User: The target is an acylphosphatase from Halodesulfovibrio, and the binder is a 63-residue minibinder.

Target sequence: MARQRYIVTGKVQGVGFRYWTHHTAFSLGLHGWVRNLPDGSIELVADGDISTLQQFEEELWQGPIKGQVATVTPCDTNLREPLSGFSMH

Starting binder: SPPLGPGEKRSEAEFAAFMERMRELHERGMSVEAIGRIIERIARLMTPEQRREAEEYLRRLRQ

Where do they meet?

Expert: The site spans a target helix carrying Gln54, Glu57, Glu58, Trp61 and Gln62, the following loop, and a strand with Ala70 and Pro74. The binder's two helices surround Trp61 with Phe18, Met22, Ile38 and Ile42. Nothing here is measured; all structures and outcomes come from a prediction model. Each mutant is compared with the best design so far, the template.

User: Binder Leu25 rests against target Glu57, and Arg37 forms a salt bridge with target Glu58. Would L25H with R37L disrupt binding?

Expert: Yes, predicted binding is weaker, so the starting design remains the template. The mutant has no reliable placement on the target. Losing the charge pair or the leucine's packing could be responsible, but their effects can't be separated.

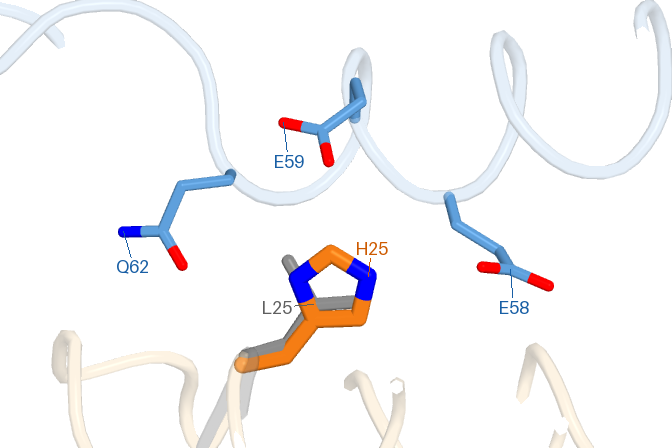
L25H, with the old binder overlaid on the new pose: old side chain gray, new one orange, and target Glu58, Glu59 and Gln62 blue. These views use one predicted model apiece and draw its polar contacts as dashes; the description keeps to bonds found in a majority of the models.

User: Arg10, in a binder loop, hydrogen-bonds to the backbone of target Ala70. Would R10Q bind any differently?

Expert: Yes, more strongly in the prediction, and this mutant becomes the template. Gln10 makes no consistent target contact, so the contacts don't explain the gain.

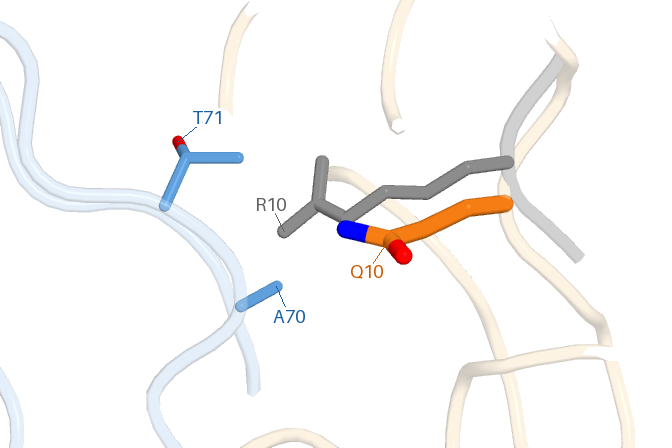
R10Q beside target Ala70 and Thr71.

User: I need something at least as good as the template. Does I42Q clear that bar?

Expert: Ile42, on the binder's second helix, lies against target Trp61 and Ala70. The mutant is predicted to fall far short, with no dependable pose. A polar amide probably suits this hydrophobic patch poorly.

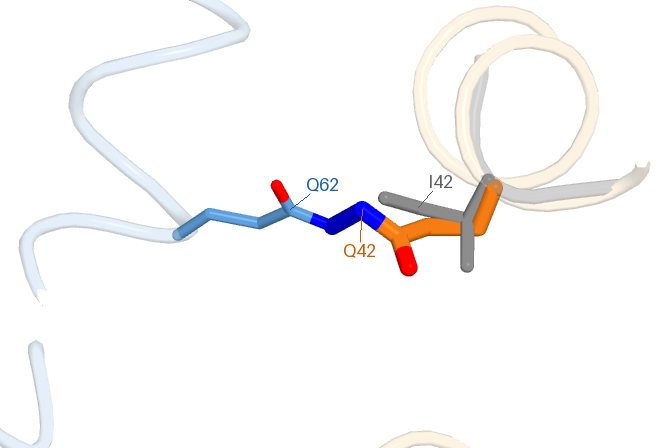
I42Q in overlay, with target Gln62.

User: Binder Arg28 hydrogen-bonds through its backbone to target Gln54, which binder Gly29 just grazes. Quick check on R28Y with G29L: gain, loss, or wash?

Expert: A large predicted loss, leaving the binder's position uncertain. Replacing glycine may strain the turn after the first helix, though the tyrosine could also contribute.

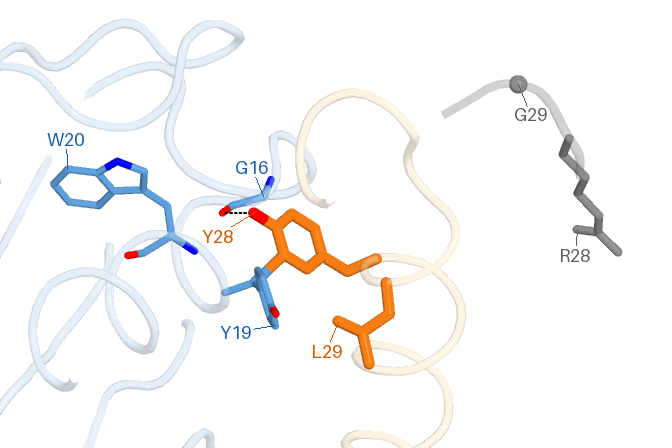
R28Y and G29L in overlay, with target Gly16, Tyr19 and Trp20.

User: Back to binder Ile42, against target Trp61 and Ala70. Tell me whether I42N binds better or worse.

Expert: Far worse, as modelled, and no clear pose emerges. Amides of two lengths both fare badly, suggesting that this position needs a nonpolar side chain.

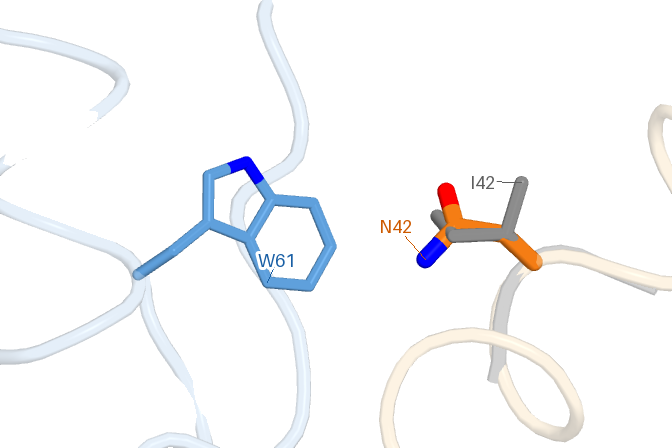
I42N in overlay, with target Trp61.

User: Binder Arg41 lies against target Gln62 and hydrogen-bonds to its backbone and that of Gly67. Binder Arg28 has its backbone bond to Gln54. After R28T with R41F, how well does it bind?

Expert: Much less well, the model predicts, and it can't place the binder reliably. Phenylalanine cannot donate arginine's hydrogen bonds, a plausible cause, but R28T may share the blame.

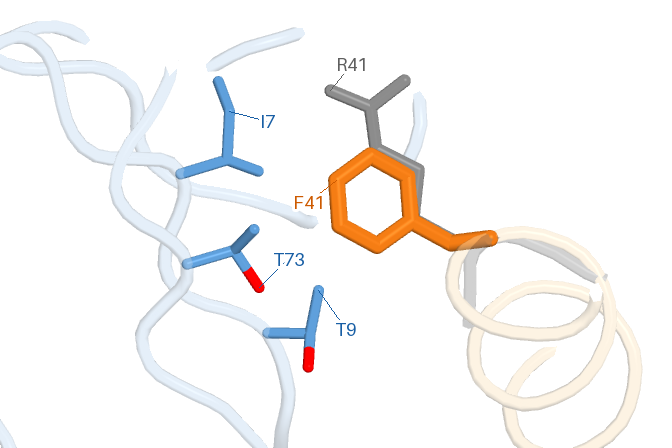
R41F in overlay, with target Ile7, Thr9 and Thr73.

User: Gly29, in the loop between the binder's helices, only brushes target Gln54. Would G29T disrupt binding?

Expert: Yes, binding is expected to weaken. Thr29 brushes Gln54 just as lightly, so the contacts offer no explanation. The turn may prefer backbone angles that glycine adopts easily.

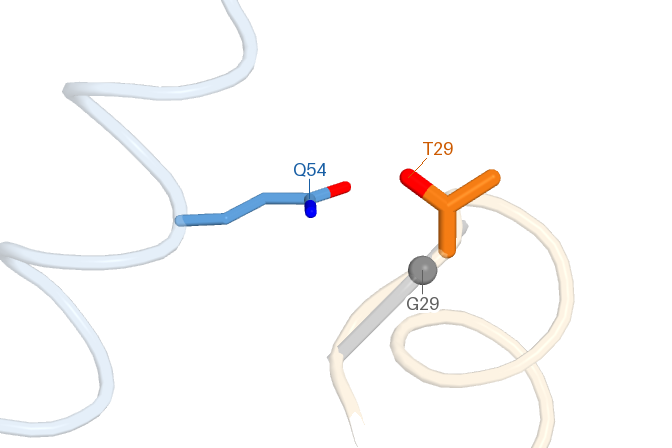
G29T beside target Gln54.

User: Leu45, in the loop after the binder's second helix, sits against target Ala70. Would L45Y bind any differently from the template?

Expert: Yes, far more weakly by prediction, without a trustworthy pose. Tyrosine's ring and hydroxyl may be too bulky or too polar for the spot beside Ala70.

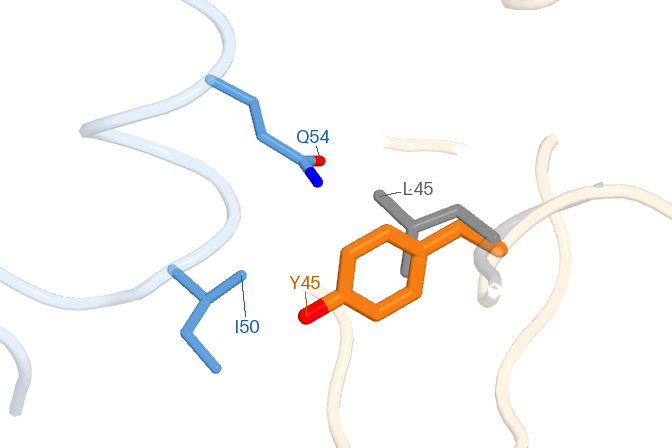
L45Y in overlay, with target Ile50 and Gln54.

User: Phe18, on the binder's first helix, presses against target Trp61. Is F18V at least as good as the template?

Expert: No, computed binding falls far short, and the docking is uncertain. Valine is hydrophobic too, but probably too short to replace the ring's contact with tryptophan.

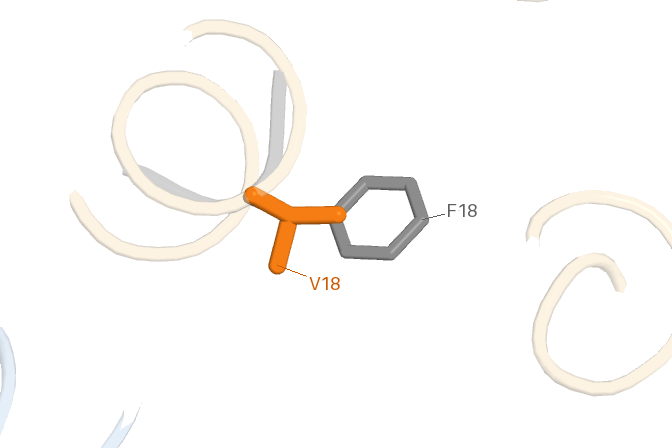
F18V in overlay, with no target residue near enough to draw.

User: Binder Pro2, in the opening loop, has no stable target contact. Is P2Y a gain, loss, or wash?

Expert: A predicted wash, so the template keeps proline. Tyr2 finds no steady partner either, which probably explains the tolerance. Elsewhere, binder Arg44 gains packing against target Gln68, while binder Arg28 loses its backbone bond to Gln54.

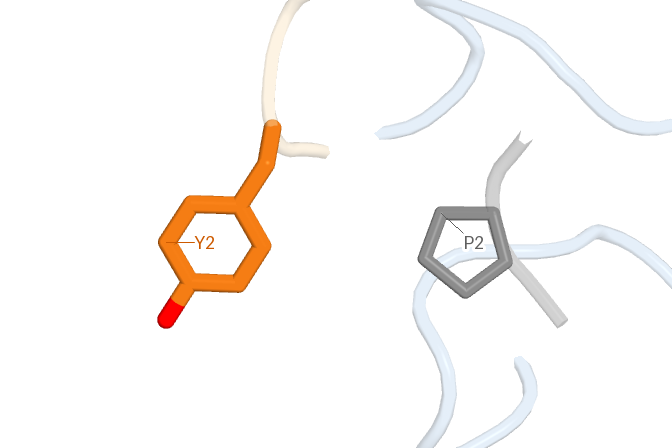
P2Y in overlay, with no target residue within drawing range.

User: Met30, in the binder's connecting loop, touches target Gln54 and Glu58. Does M30Y leave binding better or worse?

Expert: Worse, in the model. Tyr30 packs against target Gln54 and Glu57, hydrogen-bonding to the former's backbone and to the latter. Binder Arg28 gains a salt bridge to Glu57, and binder Arg44 a hydrogen bond to Gln68. However, the binder loses Arg21's salt bridge and Leu25's packing at Glu57, plus Arg28's backbone bond to Gln54. The new contacts seem to displace more useful ones.

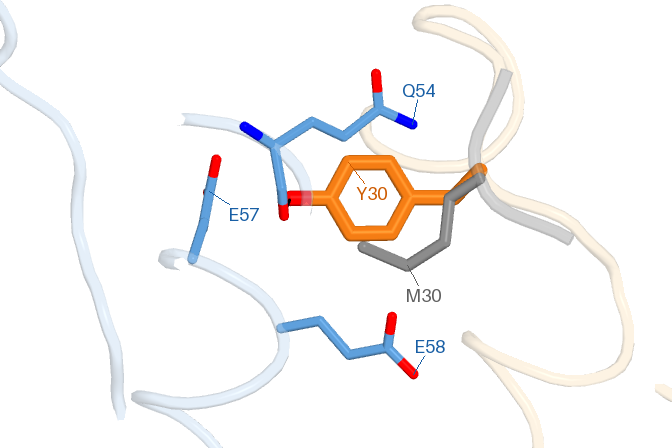
M30Y with target Gln54, Glu57 and Glu58.

User: Leu25, on the binder's first helix, leans on target Glu57. After L25S, how well does the binder hold?

Expert: The prediction is much less well, with no settled pose. Small, polar serine probably can't cover the nonpolar stem of the glutamate as leucine does.

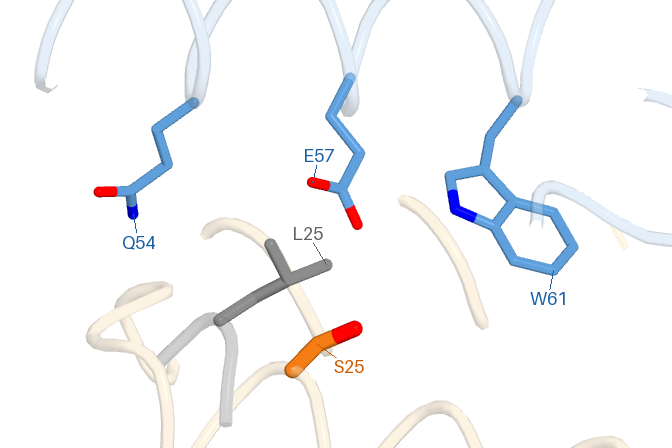
L25S with target Gln54, Glu57 and Trp61.

User: Would M22Q disrupt binding?

Expert: Met22 reaches target Trp61 from the binder's first helix. Yes, the mutation severely disrupts predicted binding, and the new contacts can't be read reliably. Glutamine is similar in length, so its polarity is the likelier problem beside the indole ring.

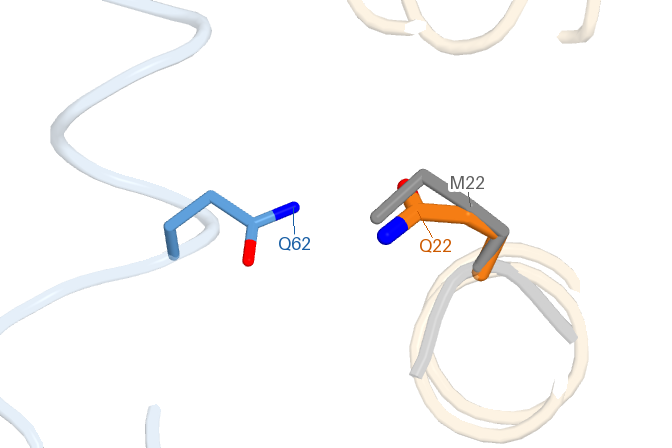
M22Q in overlay, with target Gln62.

User: Would L25F, at that binder leucine against target Glu57, change binding?

Expert: Yes, modelled binding is far weaker, with no convincing pose. Given the serine result, the position seems to need leucine's size and shape as well as its hydrophobicity.

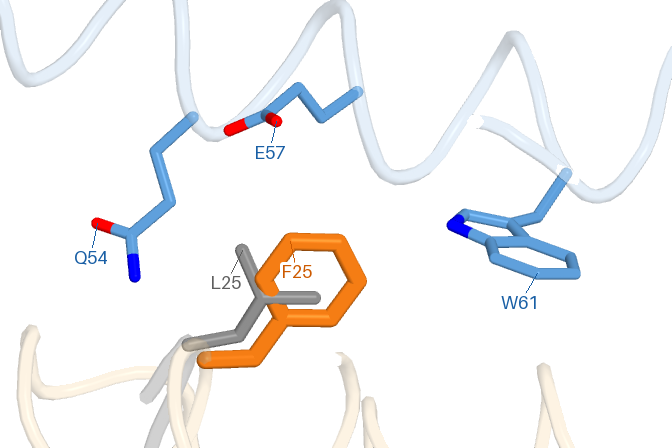
L25F with target Gln54, Glu57 and Trp61.

User: In the template, binder Arg44 follows the second helix and only skims target Gln68. Does R44P meet the template's standard?

Expert: Yes, it is predicted to surpass it, and joins R10Q in the new template. Pro44 still only skims Gln68. Binder Arg37 and Arg41 gain hydrogen bonds through their backbones to target Gln62 and Gln68, respectively, and Arg41 also bonds to the backbone of target Pro64. Binder Arg28 loses its bond to Gln54. Proline may stiffen the loop and seat the helix better.

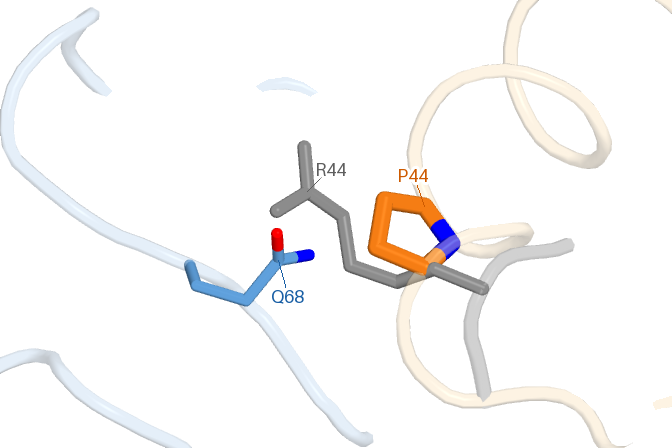
R44P beside target Gln68.

User: Binder Gln10 now grazes target Ala70, while binder Leu45 rests on Gln68 and Ala70. Q10Y with L45I: gain, loss, or wash?

Expert: A computed gain, and both mutations enter the template. Tyr10 lies against Ala70 and hydrogen-bonds to its backbone, while Ile45 keeps leucine's partners. A ring with a hydroxyl may suit a strand offering both a methyl group and polar backbone, but neither mutation can be credited alone.

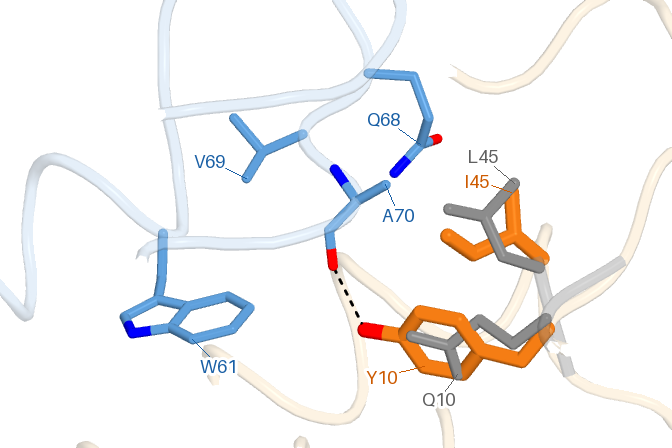
Q10Y and L45I with target Trp61, Gln68, Val69 and Ala70.

User: Binder Met30 still contacts target Gln54 and Glu58. Tell me whether M30L is better or worse.

Expert: Neither; predicted binding is about equal, and methionine stays. Leu30 touches Gln54 alone, suggesting that packing on Glu58 from here is dispensable.

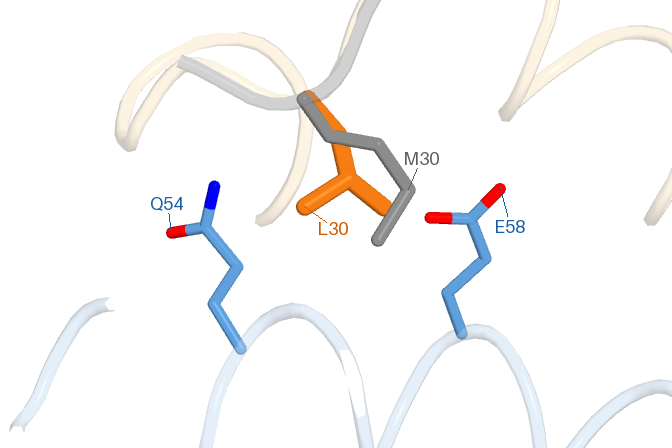
M30L with target Gln54 and Glu58.

User: Binder Pro2 now lightly touches target Gly10 and Asp39. After P2S, how well does it bind?

Expert: About as well as before, by prediction, so the template is unchanged. Ser2 has no lasting contact, while binder Leu4 comes to rest on target Ala70. Position 2 appears to contribute little.

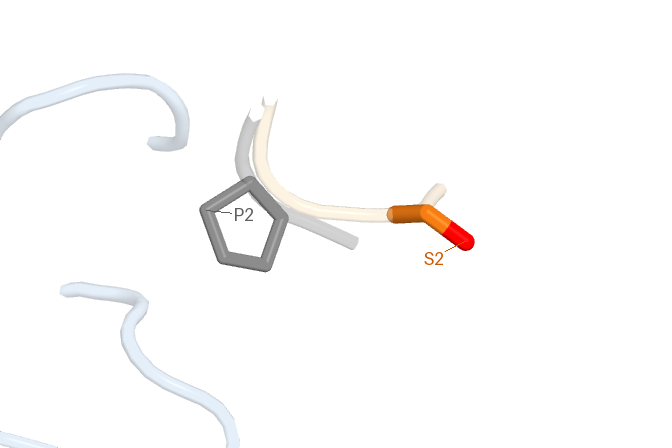
P2S in overlay, with no target residue close enough to show.

User: Binder Met22 lies against target Trp61. Would M22F disrupt binding?

Expert: Yes, expected binding is weaker. Phe22 still meets Trp61, binder Tyr10 gains contact with target Thr71, and binder Leu25 gains packing and a backbone hydrogen bond to Gln54. But binder Arg37 loses its bond to Gln62, and Arg41 its bonds to Pro64 and Gly67. The rigid ring may shift the binder, loosening its hold on the target's loop.

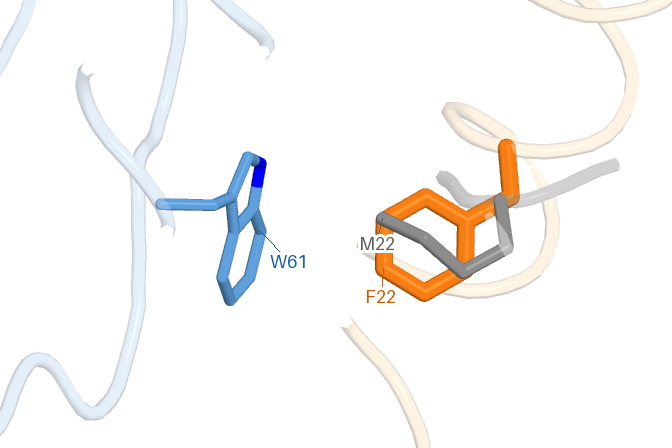
M22F beside target Trp61.

User: Which design comes out best overall?

Expert: The template with R10Y, R44P and L45I relative to the start. It is predicted to bind far better than the starting design, with a confidently modelled interface.

Its sequence: SPPLGPGEKYSEAEFAAFMERMRELHERGMSVEAIGRIIERIAPIMTPEQRREAEEYLRRLRQ

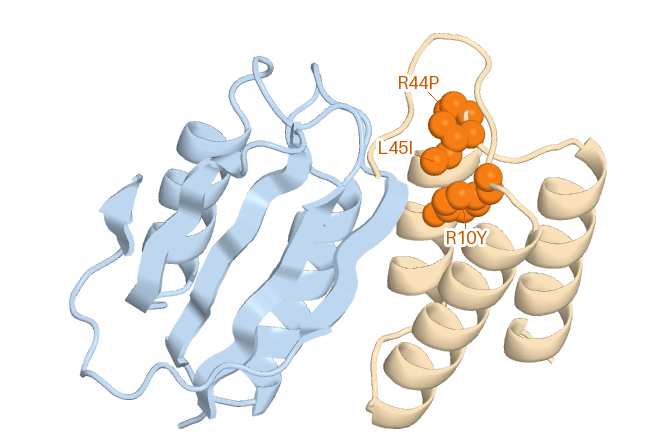
The whole final complex, with the target pale blue, the binder pale orange, and side chains that differ from the start as orange spheres.

User: What does this target want from a binder?

Expert: The predictions favor a fitted hydrophobic cluster around target Trp61, built from binder Phe18, Met22, Ile38 and Ile42, although Ile38 is never varied. Along the same target helix, they favor leucine at binder position 25 and methionine or leucine at 30.

Binder arginines supply the polar contacts: Arg21 pairs with target Glu57, Arg37 with Glu58, and Arg41 bonds to the target's backbone around its loop, though none is mutated alone. Near target Gln68 and Ala70, the model favors proline at binder position 44, and Tyr10 together with Ile45. Position 2 tolerates change.

In the binder, the predictions argue against amides at 22 or 42, small side chains at 18 or 25, aromatic rings at 22, 25, 30 or 45, and replacing Gly29.